The target is an ArnR1-like winged helix-turn-helix domain-containing protein from a Candidatus Bathyarchaeota archaeon.

Target sequence: MTRRTRAEVILNILTLASNGVTKTRLMYHCNMNYMHFNRYLKELLEAELIQELKTNSAEGIIRKYKTTEKGMQLVEILRKAKEYINI

Starting nanobody, numbered sequentially along the chain: QVQLQESGGGLVQAGGSLRLSCAKSGRDKYVFYRGWFRQAPGKEREFVAAILWALGKTNYADSVKGRFTILRDKGMNTAYLQMNSLEPEDTAVYYCAAKTSFDSDTDDYDFWGQGTQVTVSS

A model of the two together, with the target as the first chain:
């Protein structure tokens, strides 16, 4: 089965965004459709586990998403939990 | 590329204290563990201490427990090794190291500093 748990999806998103990444690149590496990805991203932003970084450029605003310190703590908690149970 | 830069080594008398610093730069991958290792002449490199970076959980070799403390300053992206009650047997080149895999093994550290000499005289 290729279905992923909510915890696994959150762990992947937060890990991939640890150094900052564009939305398009994050979606691609998470292998999710647009609607499901945006739902997770909204929840992670509201929980302050990920943050949006905006940079102005000649071609408009470049948006990157970077996992916060709180988010990296959750990453480590989730990876620790995986040592004991399948999440 | 992750780069590690050590400082703070030197000569100290037995019973004394010393603090080593290790600044990290570069941003290729997230580093889960920052650690300290040491190598005395004619011996294999051995684990000293490590810290899980975001949560701050520490691990120590038995030979240094109660005397050494690994500390972190997340804002400065710097790990420290506070060494108290130093003994001549602590004389070694001390290396800081960084691990990008998430496991507690003291093997498989990916990035290493150049080393700093600590000499404890009797």
């Amino acid at each position: 089965m290729t279905r992923r748990t909510r915890a696994e999806v959150i762990l992947n998103i937060l890990t991939l965004a640890s150094n900052g990444v564009t939305k398009t690149r994050l979606m691609y590496h998470c292998n999710m459709n647009y609607m499901h990805f945006n739902r997770y991203l909204k929840e992670l932003l509201e929980a302050e586990l990920i943050q949006e970084l905006k940079t102005n450029s000649a071609e408009g605003i470049i948006r990157k998403y970077k996992t916060t310190e709180k988010g990296m703590q959750l990453v480590e908690i989730l990876r620790k939990a995986k040592e004991y149970i399948n999440i | 590329q992750v780069q590690l830069q050590e400082s703070g080594g030197g000569l100290v008398q037995a019973g004394g204290s010393l603090r080593l610093s290790c600044a990290k730069s570069g941003r290729d991958k997230y580093v889960f563990y920052r650690g300290w290792f040491r190598q005395a002449p004619g011996k294999e490199r051995e684990f000293v201490a490590a810290i899980l970076w975001a949560l701050g959980k520490t691990n120590y070799a038995d030979s240094v427990k109660g005397r050494f403390t690994i500390l972190r300053d997340k804002g400065m992206n710097t790990a420290y090794l506070q060494m108290n009650s130093l003994e001549p047997e602590d004389t070694a080149v001390y290396y800081c190291a960084a691990k990008t895999s998430f496991d507690s093994d003291t093997d498989d550290y990916d990035f290493w500093g150049q080393g700093t000499q600590v000499t404890v005289s009797s």

Every structure and binding outcome here is a computed prediction, and none is a measurement.

## Mutant 1

Arg27Gly, Leu52Phe and Ala54Asp versus the starting design: weaker, by prediction. In CDR1, Arg27 makes a backbone hydrogen bond to target Asn19. In CDR2, Leu52 rests against target Glu76, while Ala54 fits against target Met72, Gln73 and Glu76. Aspartate at 54 could be repelled by that glutamate, but the mutant has no reliable modelled pose and no edit can be singled out.

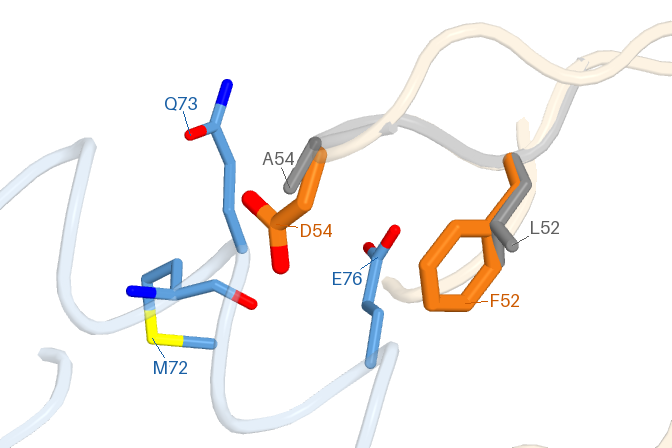
Ala54Asp and Leu52Phe overlaid on the earlier pose near target Met72, Gln73 and Glu76, with old side chains gray, new ones orange and target residues blue. The close-ups each come from a single predicted structure, whose polar contacts are dashed; only those that persist from model to model count as bonds in the text.

## Mutant 2

Checked in silico, Arg27Met, Tyr30Leu and Leu55His look like a downgrade. Tyr30 in CDR1 lies against target Ser18 and Met72, and Leu55 in CDR2 against target Gln73, Glu76 and Ile77. Losing a broad ring at 30 or adding polarity at 55 might loosen either patch, though the mutant cannot be placed well enough to tell.

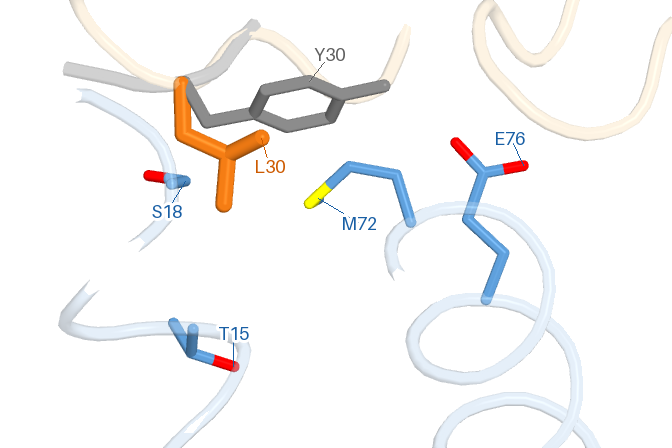
Tyr30Leu overlaid on the earlier pose, with target Thr15, Ser18, Met72 and Glu76.

## Mutant 3

It would seem from the modelling that Phe102Ser lowers affinity. This CDR3 ring lies across target Glu76, Arg79 and Lys80, charged residues whose carbon stems offer a nonpolar surface. Serine covers much less, which may be why no dependable pose emerges in this background.

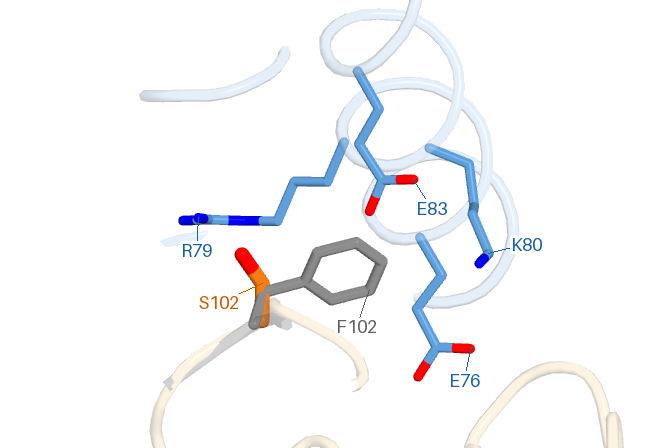
Phe102Ser overlaid on the earlier pose, with target Glu76, Arg79, Lys80 and Glu83.

## Mutant 4

The Ser104Leu variant probably binds worse, going by the prediction. Ser104 in CDR3 has no consistent target contact in the starting design, and the leucine version has an uncertain pose. The contacts don't explain this one.

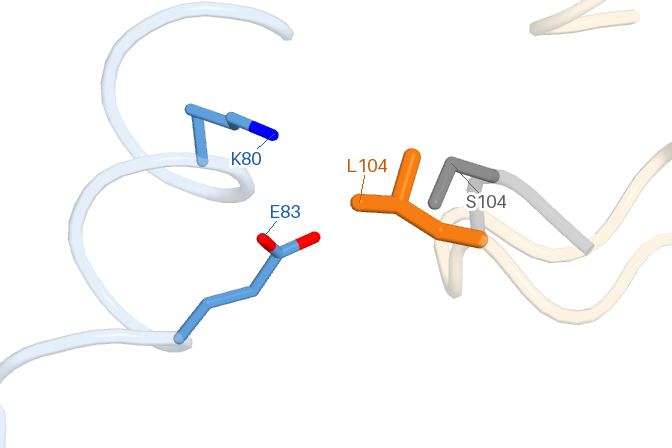
Ser104Leu with target Lys80 and Glu83.

## Mutant 5

In the Leu55Tyr variant, predicted binding is weaker than in the best design so far, still the starting one. Leu55 sits against target Gln73, Glu76 and Ile77, and its backbone hydrogen-bonds to Glu76. A long, rigid ring may fit poorly there, and the model finds no convincing placement.

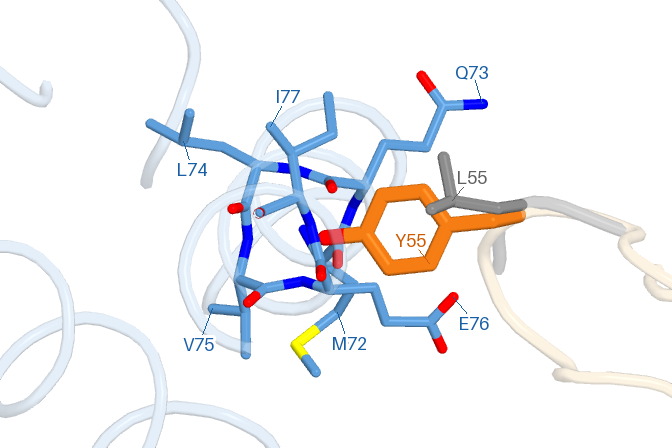
Leu55Tyr overlaid on the earlier pose, with target residues Met72 through Ile77.

## Mutant 6

Where Arg27Lys, Asp28Gly and Tyr30Met are made, predicted affinity slips. Lysine keeps a positive charge at 27, where arginine sits close to target Lys66. Asp28 only grazes target Asn19, while Tyr30 has firmer contact with target Ser18 and Met72. Losing that ring or making CDR1 more flexible could each hurt, but there is no trustworthy pose to check.

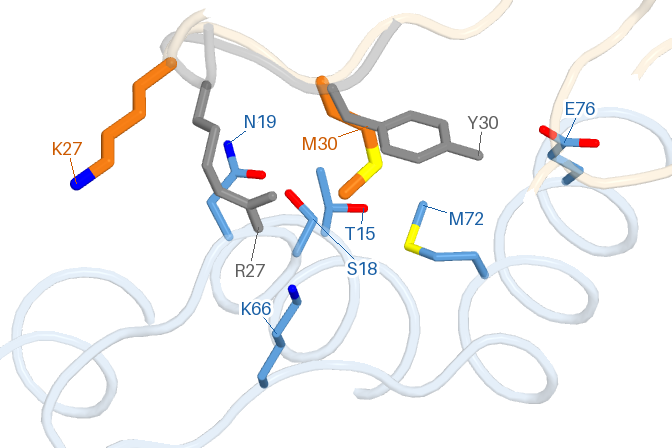
Tyr30Met and Arg27Lys overlaid on the earlier pose, with target Ser18, Asn19, Lys66 and Met72.

## Mutant 7

Leu55Asn versus the best design so far: computed to be weaker. Asparagine is near leucine in size but brings a polar amide to the spot beside target Ile77. The pose becomes uncertain, suggesting that the position needs nonpolar character as well as a suitable shape.

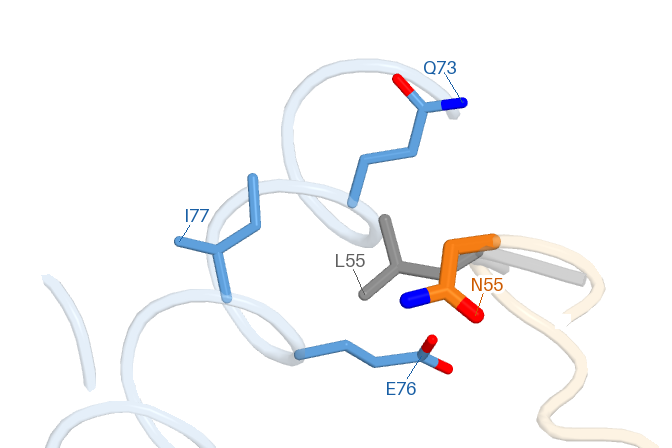
Leu55Asn overlaid on the earlier pose, with target Gln73, Glu76 and Ile77.

## Mutant 8

Run through the prediction, Ala54Val, Leu55Ser and Lys57Ala look like a step down. Valine adds bulk where Ala54 meets target Met72 and Gln73, and serine strips nonpolar surface from beside target Ile77. Lys57, also in CDR2, has only a faint contact with target Lys80 to lose. With no credible pose, the effects cannot be separated.

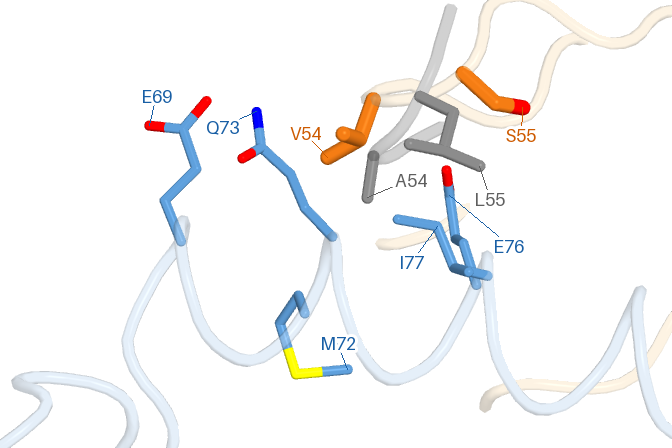
Ala54Val and Leu55Ser with target Met72, Gln73, Glu76 and Ile77.

## Mutant 9

It would seem that Asp28Tyr, Phe32Asp and Leu55Met leave predicted affinity lower. Phe32 in CDR1 leans on target Glu76 and Arg79, so aspartate swaps a ring for a charge that might repel the glutamate. Methionine at 55 is a milder change, and Asp28 is peripheral. Position 32 is thus a plausible suspect, but the binder's placement is unresolved and the edits come together.

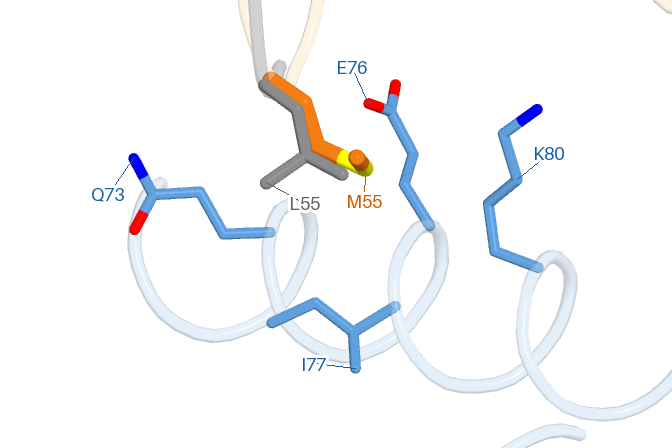
Leu55Met overlaid on the earlier pose, with target Gln73, Glu76, Ile77 and Lys80.

## Mutant 10

The Phe102Gly variant is expected to bind worse. Glycine leaves no side chain to cover target Glu76, Arg79 and Lys80, and no clear pose results. As with serine, the starting design appears to have nothing to make up for the missing ring.

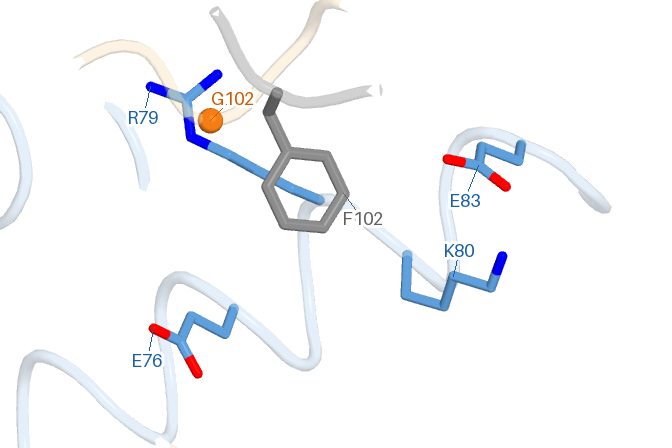
Phe102Gly with target Glu76, Arg79, Lys80 and Glu83.

## Mutant 11

In the Ala54Asn variant, modelled binding is weaker than in the best design so far. Ala54 sits close enough to the target helix for its backbone to hydrogen-bond to Glu76. A larger, polar side chain may disturb that approach, and the model cannot settle on a pose. None of the edits so far is kept.

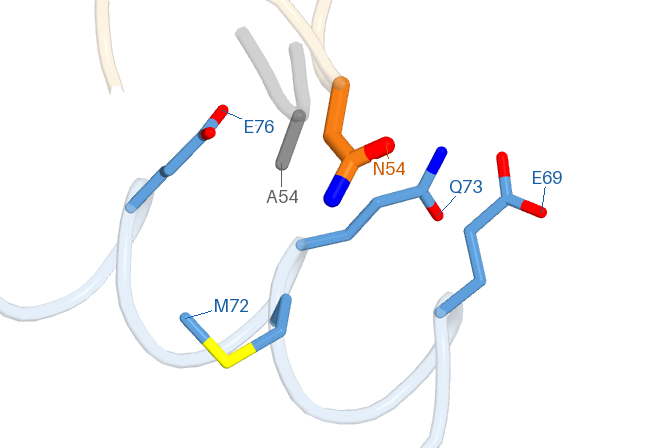
Ala54Asn with target Glu69, Met72, Gln73 and Glu76.

## Mutant 12

Where Leu52Gly, Lys57Tyr and Phe102Ser are made together, predicted affinity climbs sharply. Gly52 keeps only a trace of leucine's contact with target Glu76. Tyr57 now lies against target Glu76 and Lys80 and makes a backbone hydrogen bond to Glu76. It also removes a positive charge from beside Lys80.

Ser102 trades the ring's contacts for hydrogen bonds to target Thr15 and Arg79, including a backbone bond to Arg79. Unedited binder residues adjust too. Phe32 leaves Glu76 for target Thr15 and Ser18, Tyr30 gains a backbone hydrogen bond to target Asn19, and Ala54 loses its packing against Glu76.

Phe102Ser alone was predicted to hurt, so context matters. Perhaps the space freed at 52 lets the binder reseat, with Tyr57 covering surface that Phe102 used to cover. The credit belongs to the combination, and all three edits are carried forward.

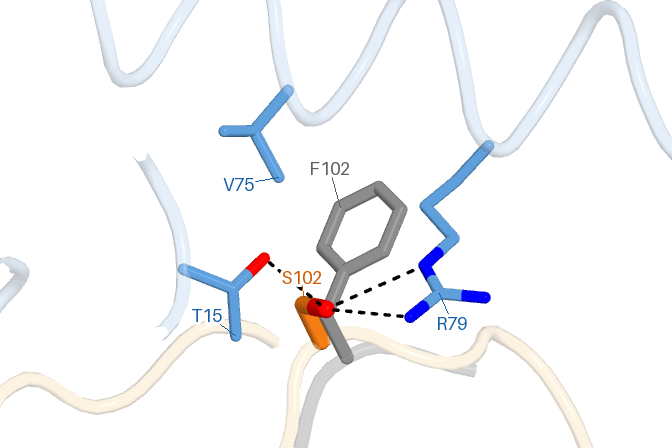
Phe102Ser with the old binder overlaid on the new pose, beside target Thr15, Val75 and Arg79.

## Mutant 13

Lys29Val, Ser104Leu and Asp107Glu versus the best design so far: equivalent, as computed. Position 29 in CDR1 only brushes target Asn19 either way, and 107 in CDR3 has no lasting contact. Ser104, which now hydrogen-bonds to target Glu83, gives way to a leucine resting against target Arg79 and Glu83. That may be an even trade in this pose, although the same edit scored poorly in the starting design. These edits are not kept.

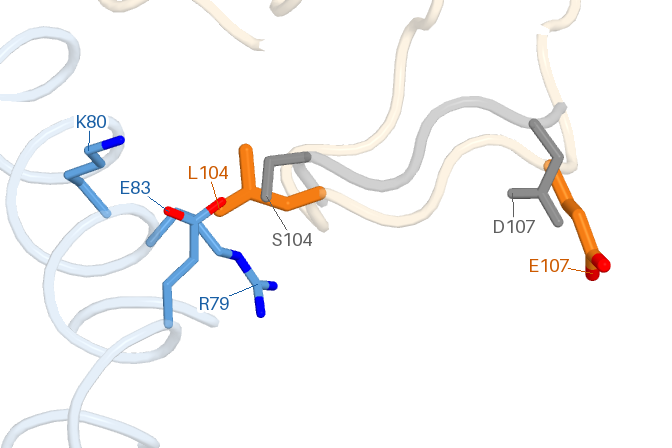
Ser104Leu and Asp107Glu with target Arg79, Lys80 and Glu83.

## Mutant 14

Checked in silico, Ser101Asp looks like an upgrade. Ser101 in CDR3 has no regular target contact, and aspartate just reaches target Thr15, which hardly explains the gain. It might steady the loop or complement the positive charge of target Arg79, but no salt bridge is seen. The edit is kept.

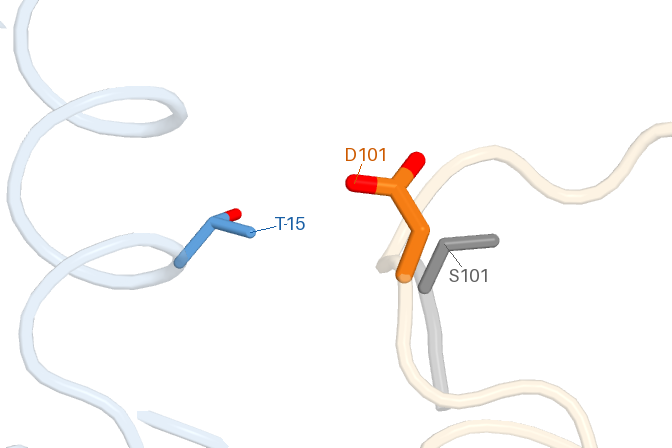
Ser101Asp with target Thr15.

## Mutant 15

The modelling suggests that Leu55Ile raises affinity. Isoleucine retains the contacts with target Gln73, Glu76 and Ile77 and the backbone hydrogen bond to Glu76, while the binder's Tyr57 now reaches Ile77 as well. Branching closer to the backbone may let these nonpolar groups nest more snugly. This edit is also carried forward.

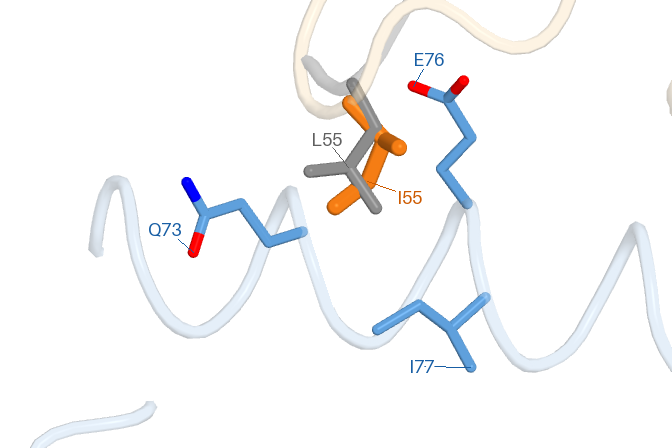
Leu55Ile with target Gln73, Glu76 and Ile77.

## Mutant 16

The Ile55Asp variant probably binds far worse, according to the model. It puts a negative charge next to target Glu76 and takes a hydrophobic partner away from target Ile77. Repulsion and the cost of burying a carboxylate could both explain why a well-defined pose disappears.

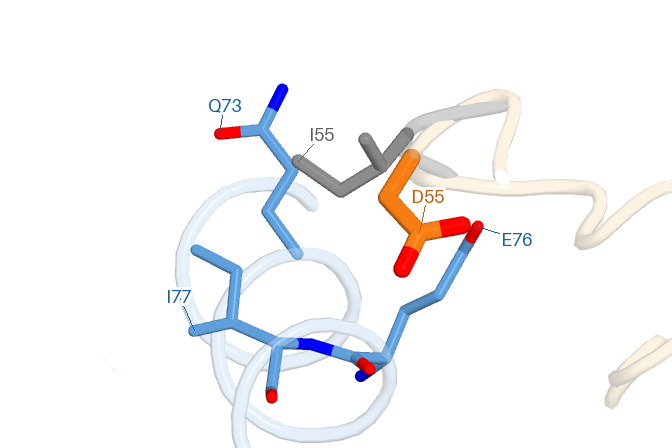
Ile55Asp overlaid on the earlier pose, with target Gln73, Glu76 and Ile77.

## Mutant 17

In the Ile55Val variant, predicted binding is about as strong as in the best design so far. Valine no longer reaches target Ile77 but keeps the contacts with target Gln73 and Glu76, including the backbone hydrogen bond. A compact, branched, nonpolar side chain therefore seems to matter more than direct contact with Ile77. Isoleucine stays.

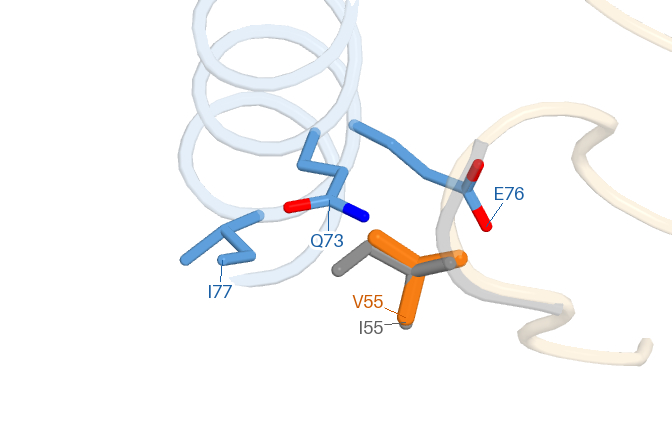
Ile55Val with target Gln73, Glu76 and Ile77.

## What the predictions favor

The best design overall is mutant 15, which carries Leu52Gly, Leu55Ile, Lys57Tyr, Ser101Asp and Phe102Ser. It has a confidently modelled interface and is predicted to bind far better than the start.

Final sequence: QVQLQESGGGLVQAGGSLRLSCAKSGRDKYVFYRGWFRQAPGKEREFVAAIGWAIGYTNYADSVKGRFTILRDKGMNTAYLQMNSLEPEDTAVYYCAAKTDSDSDTDDYDFWGQGTQVTVSS

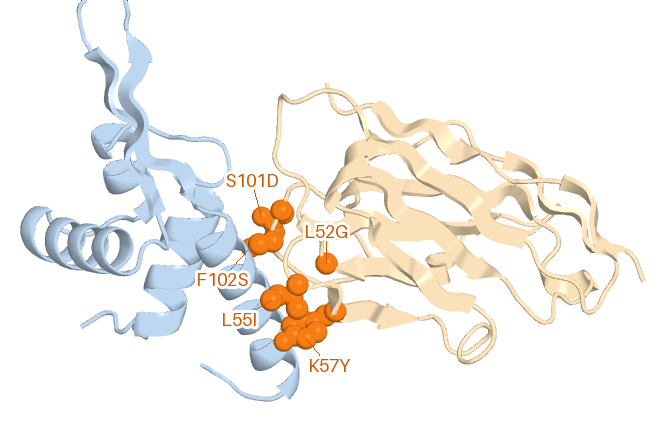
The final complex, with the target pale blue, the binder pale orange and side chains that differ from the start as orange spheres.

The predictions favor a binder centered on target Glu76, which is hydrogen-bonded by the CDR2 backbone at positions 54 through 57. Around it, they favor a small alanine at 54 and isoleucine or valine at 55. Tyrosine at 57 covers target Glu76, Ile77 and Lys80, and is supported as part of a set with glycine at 52 and serine at 102.

In CDR1, the rings of Tyr30 and Phe32 cover target Ser18 and Met72, with Phe32 extending to Thr15 and Val75, though neither was edited alone. In CDR3, small polar residues suit the final pose: Ser102 bonds to target Thr15 and Arg79, Asp101 helps for unclear reasons, and Ser104 bonds to target Glu83 but appears replaceable. Framework Lys74 adds a salt bridge to target Glu69.

The predictions argue against polar, acidic or aromatic side chains at 55, against enlarging Ala54, and against removing the ring at 102 without the accompanying CDR2 changes.